Target, a Halobacterial output domain-containing protein from Halonotius: MDATHLDDALREAFDSPAADRRVVVRQATDLAAVGKPEADRGVALSVDDIVDNLQDAPDGADLVDRWNWWLGALELAYGGYQHFTVQAKAGDPALDT

Starting binder, a nanobody (VHH) of 116 residues: QVQLQESGGGLVQPGGSLRLSCAASGDVDSIALVGWYRQSPGKQRELVATINSLGTTYHVYSVKGRFTISRENAKNAWYLQMNSLKPEDTGVYYCHALDKSFRWSWGQGTQVTVSS

Computed backbone of the complex, before any changes:
């Protein structure tokens, strides 16, 4: 997955701080590189997959919260996704205990 | 893609019970995870319980022992059995599904009110 392409797509889709976008891009490219999503769903993770799913998160969530909610659901479904969350304090269902 | 419809909410006294239902339509064979979330006024939506396609369940600490998520065998429905209800359980309960393409979907929500 091309980090520059993902960064551009996230900038177009979300009004977010550049620092938040950089962290999400790093976690997403690291996740794609280990091949876990392809192993679990049968196809590689794409930029469009990420952007579309983050856009479908509950209204009012910031970019990091949207990422952590989606990864939290993947962790609960499959396991092995928690390491790719951003270390956020709020909005992470897998860590909010 | 799946569509979700919740039912079973209502008004109940403290200590009472409710059973929420989530019916799925569309590509239901693609579902990898179903969950229940709840939202109280002025608060963020929070996880309550999940069940994955292998039948593995997770319940948050505040509902453990009181709430049970389950799947109806041979149907495209999921349940949240809520026992020993408390006023703090009041909120809108949302059904949530994640499919094998990593797409997620939300239901419209059902109101649960626990009050004397």
């Amino acid at each position: 997955m091309d980090a520059t392409h993902l960064d551009d797509a996230l900038r177009e889709a979300f009004d977010s701080p550049a620092a938040d976008r950089r962290v999400v891009v790093r976690q997403a490219t690291d996740l794609a590189a280990v091949g876990k999503p392809e192993a679990d769903r049968g196809v590689a993770l794409s930029v469009d997959d990420i952007v579309d799913n983050l856009q479908d998160a509950p209204d009012g969530a910031d970019l990091v919260d949207r990422w952590n909610w989606w990864l939290g659901a993947l962790e609960l479904a499959y396991g092995g996704y928690q390491h790719f969350t951003v270390q956020a304090k709020a909005g992470d269902p897998a860590l909010d205990t | 893609q799946v569509q979700l419809q919740e039912s079973g909410g209502g008004l109940v006294q403290p200590g009472g019970s409710l059973r929420l239902s989530c019916a799925a339509s569309g590509d239901v064979d693609s579902i990898a995870l179903v969950g229940w979330y709840r939202q109280s006024p002025g608060k963020q939506r929070e996880l309550v319980a999940t069940i994955n396609s292998l039948g593995t369940t997770y319940h948050v600490y505040s509902v453990k022992g009181r709430f049970t998520i389950s799947r109806e065998n041979a149907k495209n429905a999921w349940y949240l059995q809520m026992n020993s209800l408390k006023p703090e359980d009041t909120g809108v309960y949302y059904c949530h599904a994640l499919d094998k393409s990593f797409r997620w979907s939300w239901g419209q929500g059902t109101q649960v009110t626990v009050s004397s």

Residues are numbered sequentially along each chain, not by an antibody scheme. All structures and binding outcomes here are computed predictions, and none has been measured.

The site is mostly helical. The target presents a hydrophobic stretch made of Trp69, Trp70, Ala73, Leu74, Leu76, Ala77 and Tyr78, bordered by polar residues including Asp40, Arg41, Asp49, Asp52, Asn53 and Asp56. The starting binder meets it with Ala32 and Leu33 in CDR1, Tyr58 in CDR2, Leu98, Ser101, Phe102 and Trp104 in CDR3, and framework residues that rest on the target's Trp69. Each mutant is built on and compared with the parent sequence, meaning the best design at that point. Changes always refer to the binder.

## Mutant 1: position 33

p.Leu33Ala leaves the nanobody an equally good binder in the prediction. In CDR1, Leu33 lies against the target's Ala73, Leu76 and Ala77, whereas alanine reaches only Ala77. Elsewhere, the binder's Leu47 meets target Leu76 and its Arg103 hydrogen-bonds to target Asn53, while some framework packing on target Trp69 disappears. These shifts may offset one another. The change is not kept.

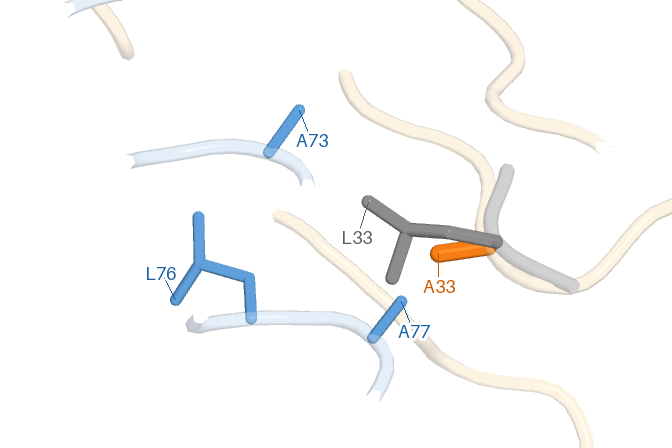
The p.Leu33Ala change beside target Ala73, Leu76 and Ala77, with the old side chain in gray, the new one in orange and target residues in blue. In every panel, a dashed line is a polar contact in that particular model; the description keeps to bonds found in a majority of the models.

## Mutant 2: position 50

Once p.Thr50Gln is introduced, predicted binding becomes neither tighter nor weaker. This CDR2 threonine only grazes the target's Leu76, and the longer glutamine packs against it. Hydrogen bonds form from the binder's Tyr37 and Asn52, but packing on target Trp69 and Ala73 is reduced. The extra reach brings no net benefit, and Thr50 stays.

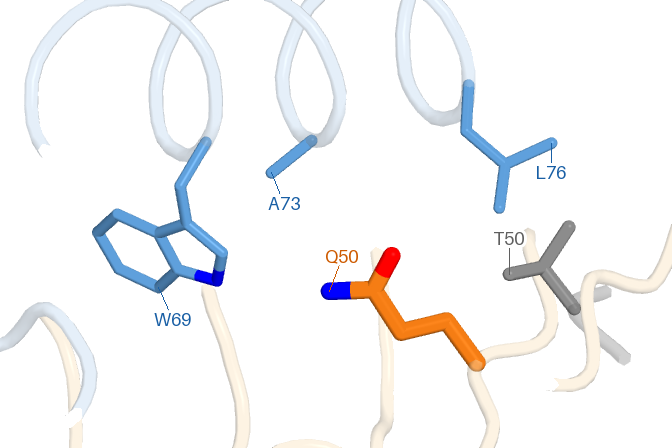
The p.Thr50Gln change with target Trp69, Ala73 and Leu76.

## Mutant 3: position 102

According to the structural model, p.Phe102Leu greatly decreases binding to the target. Phe102 in CDR3 nestles among the target's Pro37, Asp40, Arg41, Trp70, Leu74, Tyr78 and Tyr81, and its backbone hydrogen-bonds to Asn53 and Trp70. With leucine, the binder cannot be placed reliably. Hydrophobicity alone seems insufficient, probably because this pocket needs the size and flat face of the ring. Phe102 stays.

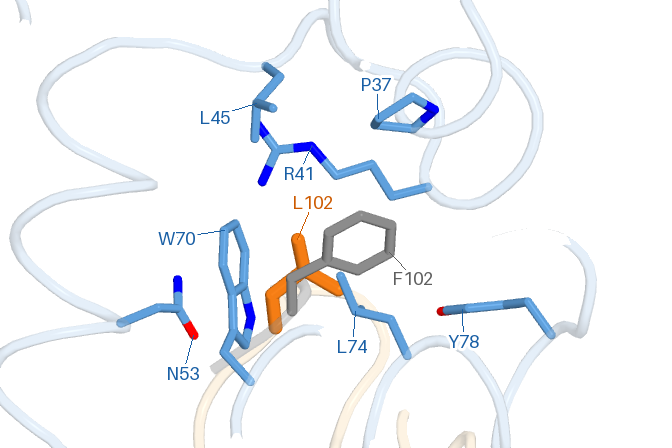
The p.Phe102Leu change with target Pro37, Arg41, Leu45, Asn53, Trp70, Leu74 and Tyr78.

## Mutant 4: positions 32, 102 and 103

The p.Ala32Tyr/p.Phe102Leu/p.Arg103Ala mutant's predicted grip is far looser than before, and its position on the target is uncertain. In the parent sequence, Ala32 rests on the target's Tyr78, while Arg103 brushes target Asp52, Asn53 and Asp56. Leucine at 102 is enough by itself to cause such a loss, so little can be learned about the other two changes. None is kept.

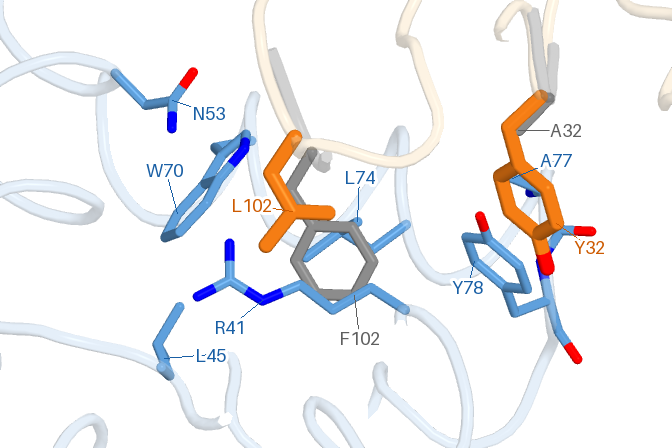
The p.Phe102Leu and p.Ala32Tyr changes, laid onto the earlier design's pose, with target Arg41, Leu45, Asn53, Trp70, Leu74, Ala77 and Tyr78.

## Mutant 5: position 33

The p.Leu33Ile mutant is predicted to be a much weaker binder than the parent sequence. Leucine's fit on the target's Ala73, Leu76 and Ala77 gives way to no dependable arrangement. Since alanine is tolerated here, lost packing is an unlikely explanation. Isoleucine branches next to the backbone, which may crowd this spot or distort CDR1. Leu33 stays.

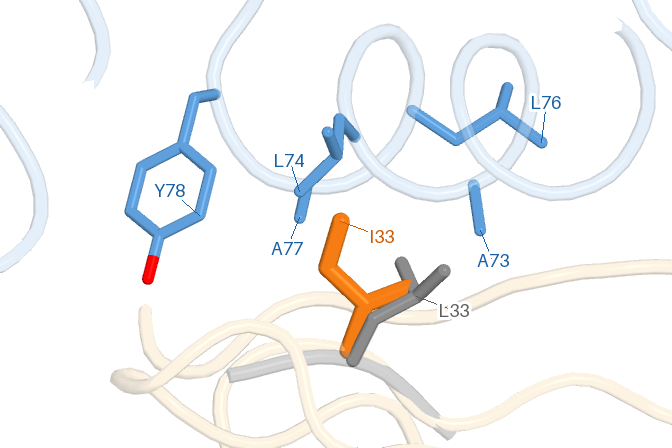
The p.Leu33Ile change, laid onto the earlier design's pose, with target Ala73, Leu74, Leu76, Ala77 and Tyr78.

## Mutant 6: position 102

p.Phe102His leaves the nanobody a far weaker binder in the model, with no well-defined complex. Histidine keeps a flat ring, but a smaller, more polar one, which probably suits the pocket around the target's Trp70, Leu74 and Tyr78 poorly. Together with the leucine result, this suggests a need for both aromatic shape and nonpolar bulk. The change is dropped.

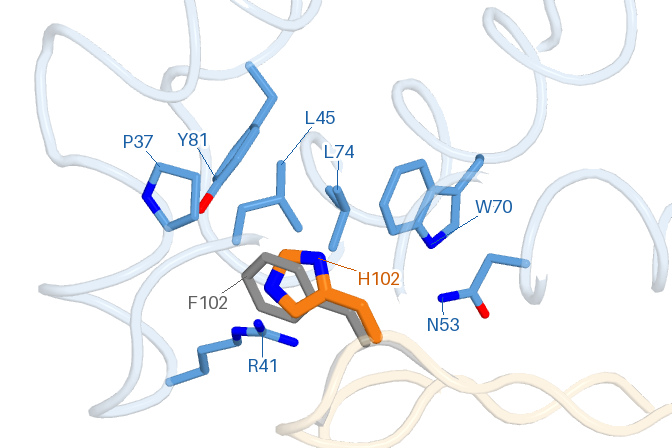
The p.Phe102His change, laid onto the earlier design's pose, with target Pro37, Arg41, Leu45, Asn53, Trp70, Leu74 and Tyr81.

## Mutant 7: position 101

Once p.Ser101Asp is introduced, the nanobody is expected to bind more weakly. Both residues make a backbone hydrogen bond to the target's Arg41, and aspartate adds no salt bridge to it. Despite new hydrogen bonds elsewhere, the binder's Arg45, Leu98 and Phe102 lose packing on target Trp69, Ala73 and Tyr81, respectively. An unpaired negative charge may be unwelcome on this acidic surface. Ser101 stays.

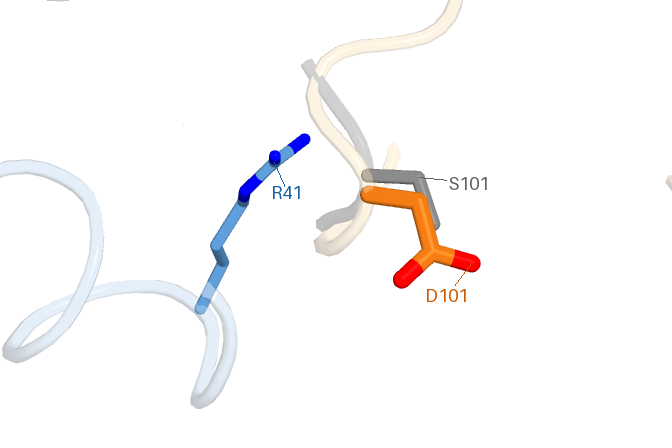
The p.Ser101Asp change with target Arg41.

## Mutant 8: positions 33, 50 and 99

According to the structural model, p.Leu33Tyr/p.Thr50Tyr/p.Asp99Thr decreases binding. Tyr33 keeps the target's Leu76 and Ala77 but loses Ala73, and Tyr50 presses on target Leu76. Position 99 remains at the edge of target Tyr78. Meanwhile, the binder's Ala32 and Tyr58 lose their packing. The new rings may displace their neighbours, though no single change can be blamed. The set is dropped.

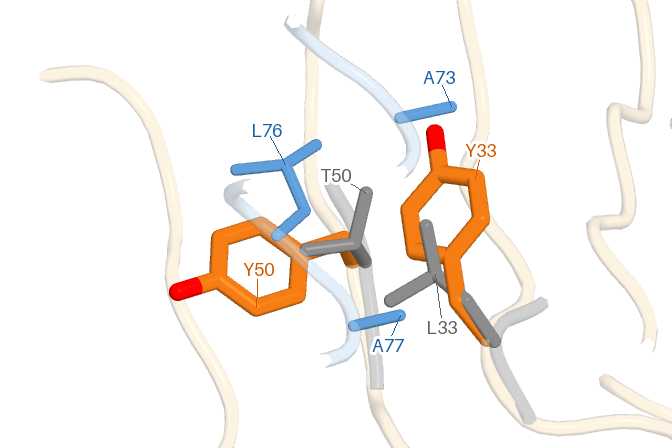
The p.Leu33Tyr and p.Thr50Tyr changes with target Ala73, Leu76 and Ala77.

## Mutant 9: position 98

The p.Leu98Tyr mutant's modelled grip is tighter than before. In CDR3, Leu98 offers only nonpolar contact with the target's Ala73 and Leu74. Tyrosine keeps Leu74, extends to Asn53 and Trp70, and hydrogen-bonds to both. A ring with a polar tip plausibly suits this border between hydrophobic and polar surface.

The binder's His96 also gains a hydrogen bond to target Asp56, and its Trp104 gains one to the backbone of target Asp52. A few contacts lapse, including the bond from binder Ser101 to target Arg41. This mutant becomes the parent sequence.

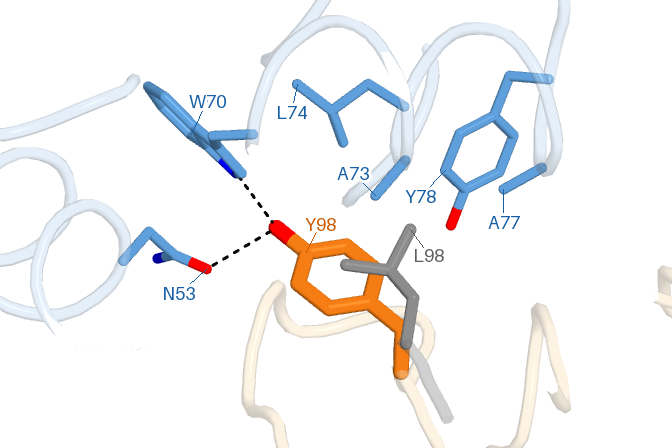
The p.Leu98Tyr change with target Asn53, Trp70, Ala73, Leu74, Ala77 and Tyr78.

## Mutant 10: positions 33, 50 and 58

The p.Leu33Glu/p.Thr50Ser/p.Tyr58Trp mutant is computed to be a far weaker binder than the parent sequence, and it cannot be positioned with confidence. All three original residues lie at or near the target's Leu76. Glutamate puts a charge where leucine covered nonpolar surface, and tryptophan adds bulk. Either could be costly, but their effects are not separated. None of the changes is kept.

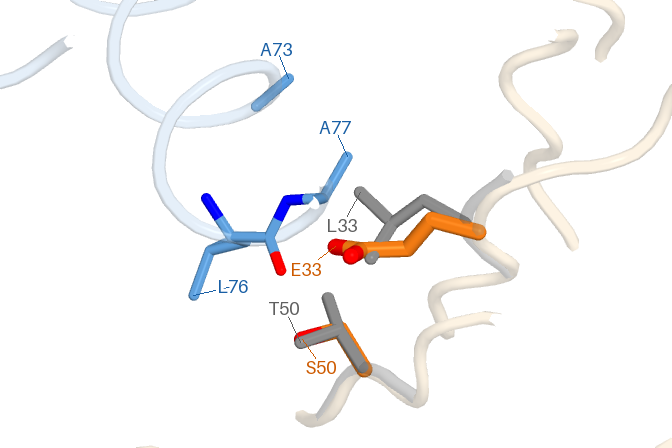
The p.Leu33Glu and p.Thr50Ser changes, laid onto the earlier design's pose, with target Ala73, Leu76 and Ala77.

## Mutant 11: positions 32, 102 and 104

p.Ala32Tyr/p.Phe102Gly/p.Trp104Arg leaves the nanobody a much weaker binder by prediction, with no trustworthy binding geometry. Glycine removes the ring that fills the Phe102 pocket. Arginine replaces a tryptophan lying across the target's Asn53, Gln55 and Asp56, and tyrosine enlarges a residue that only skims target Ala77 and Tyr78. Losing Phe102 could account for the result, although the others may contribute. All are dropped.

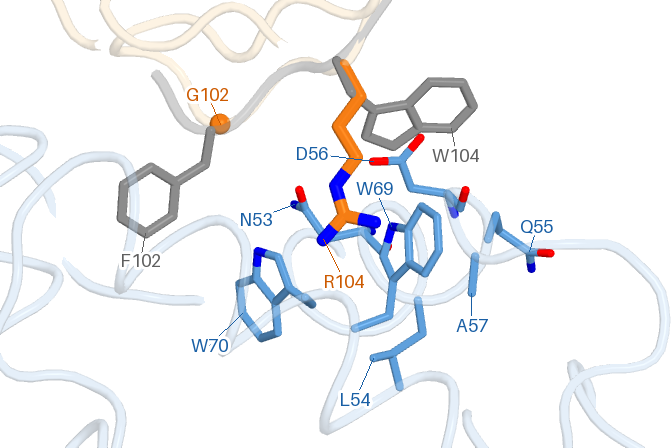
The p.Phe102Gly and p.Trp104Arg changes, laid onto the earlier design's pose, with target Asn53, Leu54, Gln55, Asp56, Ala57, Trp69 and Trp70.

## Mutant 12: position 100

Once p.Lys100Gly is introduced, predicted binding becomes far weaker and the binder's placement is unclear. Lys100 makes only glancing contact with the target's Asp40, Arg41 and Tyr78, so contacts do not explain the loss. Glycine may loosen the CDR3 loop that presents Phe102, or the positive charge may matter near an acidic target. Lys100 stays.

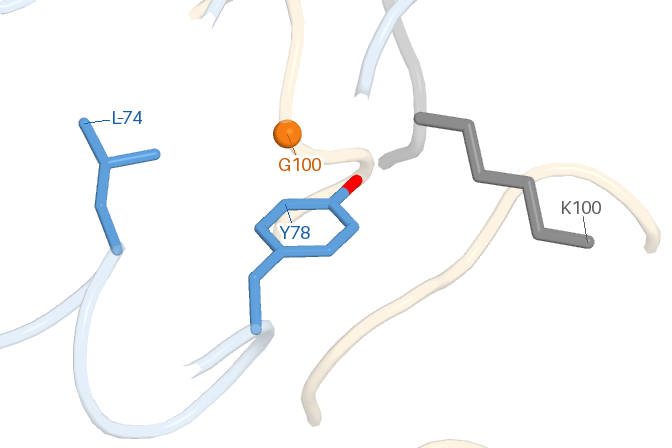
The p.Lys100Gly change, laid onto the earlier design's pose, with target Leu74 and Tyr78.

## Mutant 13: position 99

According to the structural model, p.Asp99Thr increases binding. Neither side chain does more than brush the target's Tyr78, but the binder's Ser101 regains its backbone hydrogen bond to target Arg41. The benefit is probably indirect, through loop shape or the removal of a negative charge. The same change appears in the weaker mutant 8, on a different parent sequence and alongside two tyrosines. Here it is carried forward.

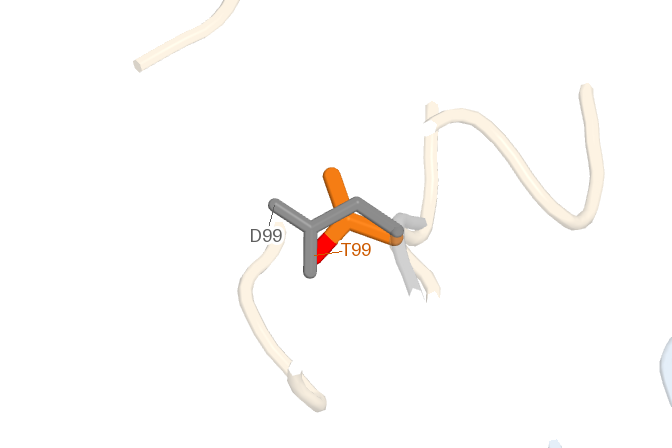
The p.Asp99Thr change, with no target residue close enough to be drawn.

## Mutant 14: position 100

The p.Lys100Arg mutant's predicted grip is no tighter or looser than before. Arginine stays at the fringe of the target's Asp40, Arg41 and Tyr78, as lysine does. Unlike glycine, it preserves both a long side chain and a positive charge, so the result does not say which matters. The parent sequence keeps Lys100.

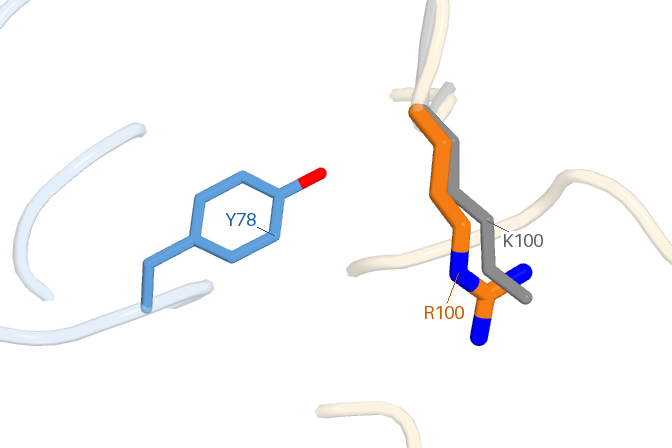
The p.Lys100Arg change with target Tyr78.

## Mutant 15: position 33

The p.Leu33Ile mutant, now carrying Tyr98 and Thr99, is predicted to bind far more weakly than the parent sequence. Leucine still covers the target's Ala73, Leu76 and Ala77, and isoleucine again yields no reliable complex. The improved CDR3 does not rescue it, which fits a local problem with side-chain shape. Leu33 stays.

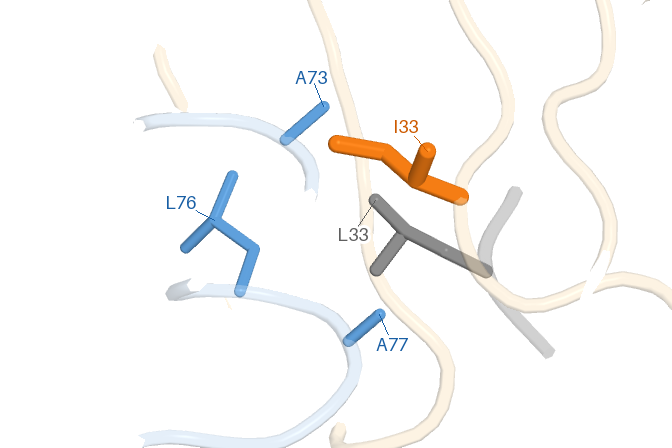
The p.Leu33Ile change with target Ala73, Leu76 and Ala77.

## Mutant 16: positions 57, 100 and 104

p.Thr57Lys/p.Lys100Arg/p.Trp104Phe leaves the nanobody a far weaker binder in the model. Position 57 makes no consistent target contact with either residue, and Arg100 is neutral on its own, so suspicion falls on position 104. Phenylalanine lacks tryptophan's ring NH, loses the hydrogen bond to the target's Asp52 backbone, and shifts from Gln55 toward Trp69, Trp70 and Ala73. The bond between binder His96 and target Asp56 also goes. An indirect effect of Lys57 remains possible, and the set is dropped.

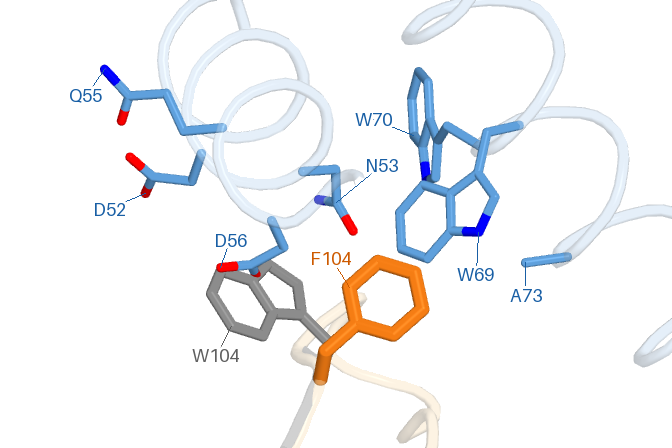
The p.Trp104Phe change with target Asp52, Asn53, Gln55, Asp56, Trp69, Trp70 and Ala73.

## Mutant 17: positions 34, 50 and 58

Once p.Val34Leu/p.Thr50Ser/p.Tyr58His is introduced, the nanobody is predicted to bind more tightly. Position 34 in CDR1 has no stable target contact before or after. In CDR2, serine eases away from the target's Leu76, which Thr50 packs against in this parent sequence, while histidine maintains tyrosine's contact with it. The binder's Ala32 now settles on target Tyr78. Smaller CDR2 side chains may let the binder seat better, or Leu34 may adjust CDR1 from within. The credit belongs to the set, and all three changes are carried forward.

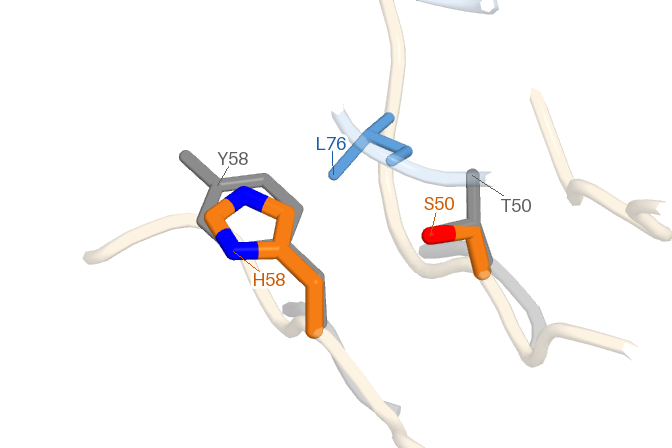
The p.Tyr58His and p.Thr50Ser changes with target Leu76.

## Mutant 18: positions 102, 103 and 104

According to the structural model, p.Phe102Asp/p.Arg103Asn/p.Trp104His sharply decreases binding. Asp102 forms a salt bridge with the target's Arg41, but gives up the hydrophobic pocket and sits near the like-charged target Asp49. Asn103 loses arginine's salt bridge to that aspartate. His104 hydrogen-bonds to target Asn53 in place of the Asp52 backbone, and the binder's His96 and Tyr98 each lose a hydrogen bond. The new polar contacts apparently cannot repay these losses, and the set is dropped.

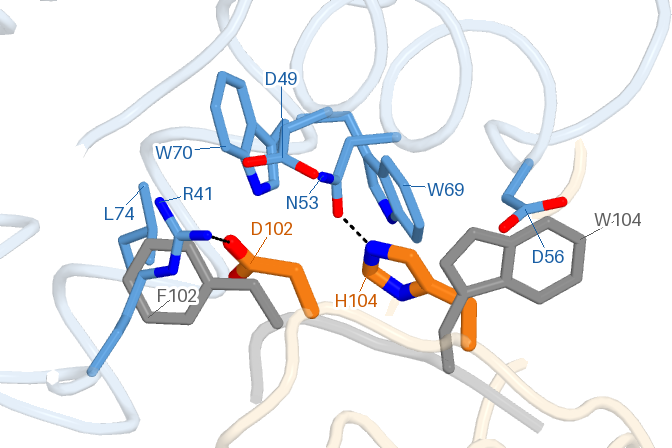
The p.Phe102Asp and p.Trp104His changes with target Arg41, Asp49, Asn53, Asp56, Trp69, Trp70 and Leu74.

## Mutant 19: positions 58, 98 and 100

The p.His58Phe/p.Tyr98Trp/p.Lys100Arg mutant's computed grip is far looser than before. Phe58 still touches the target's Leu76, and Arg100 remains peripheral. Trp98 keeps a hydrogen bond to target Asn53 but loses the one to Trp70, and it spreads onto Ala77 and Tyr78. The binder's Phe102 loses its own contact with that tyrosine, suggesting that the larger ring crowds it, although Trp98 is not tested alone. The changes are not kept.

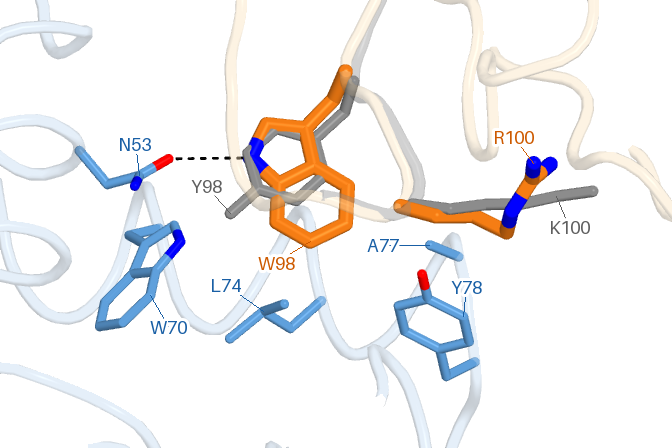
The p.Tyr98Trp and p.Lys100Arg changes with target Asn53, Trp70, Leu74, Ala77 and Tyr78.

## The resulting design

The best design is mutant 17, which carries p.Val34Leu/p.Thr50Ser/p.Tyr58His/p.Leu98Tyr/p.Asp99Thr relative to the start. It is predicted to bind far better than the starting nanobody, with a confidently modelled interface.

Its sequence is: QVQLQESGGGLVQPGGSLRLSCAASGDVDSIALLGWYRQSPGKQRELVASINSLGTTHHVYSVKGRFTISRENAKNAWYLQMNSLKPEDTGVYYCHAYTKSFRWSWGQGTQVTVSS

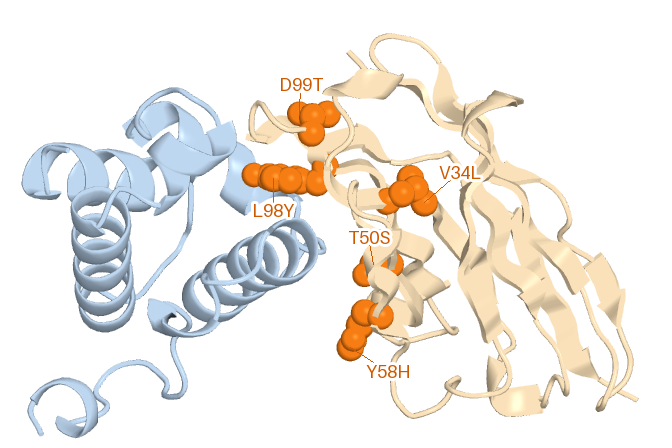
The whole final complex, with the target in pale blue, the binder in pale orange and the side chains that differ from the start as orange spheres.

## What this target wants from a binder

The predictions favor an interface built around three aromatic residues in CDR3. Phenylalanine at 102 fills the pocket formed by the target's Pro37, Arg41, Leu45, Trp70, Leu74 and Tyr78. Tyrosine at 98 combines packing with hydrogen bonds to target Asn53 and Trp70. Tryptophan at 104 covers target Asn53, Gln55 and Asp56 and bonds to the Asp52 backbone, though it is only ever replaced alongside other changes.

Around these, the models favor threonine over aspartate at 99, lysine or arginine at 100, and serine over aspartate at 101. In the final model, binder Arg103 pairs with target Asp49, binder His96 and Trp106 bond to target Asp56, and binder Tyr37 and Trp106 rest on target Trp69. The patch at the target's Leu76 and Ala77 is best served by modest side chains: leucine at 33, where alanine is also tolerated, and serine at 50 with histidine at 58, accompanied by Leu34.

The predictions argue against smaller or polar residues at 102, isoleucine at 33, glycine at 100 and added negative charge in CDR3. Less certainly, they also disfavor tryptophan at 98 and extra aromatic bulk around the target's Leu76.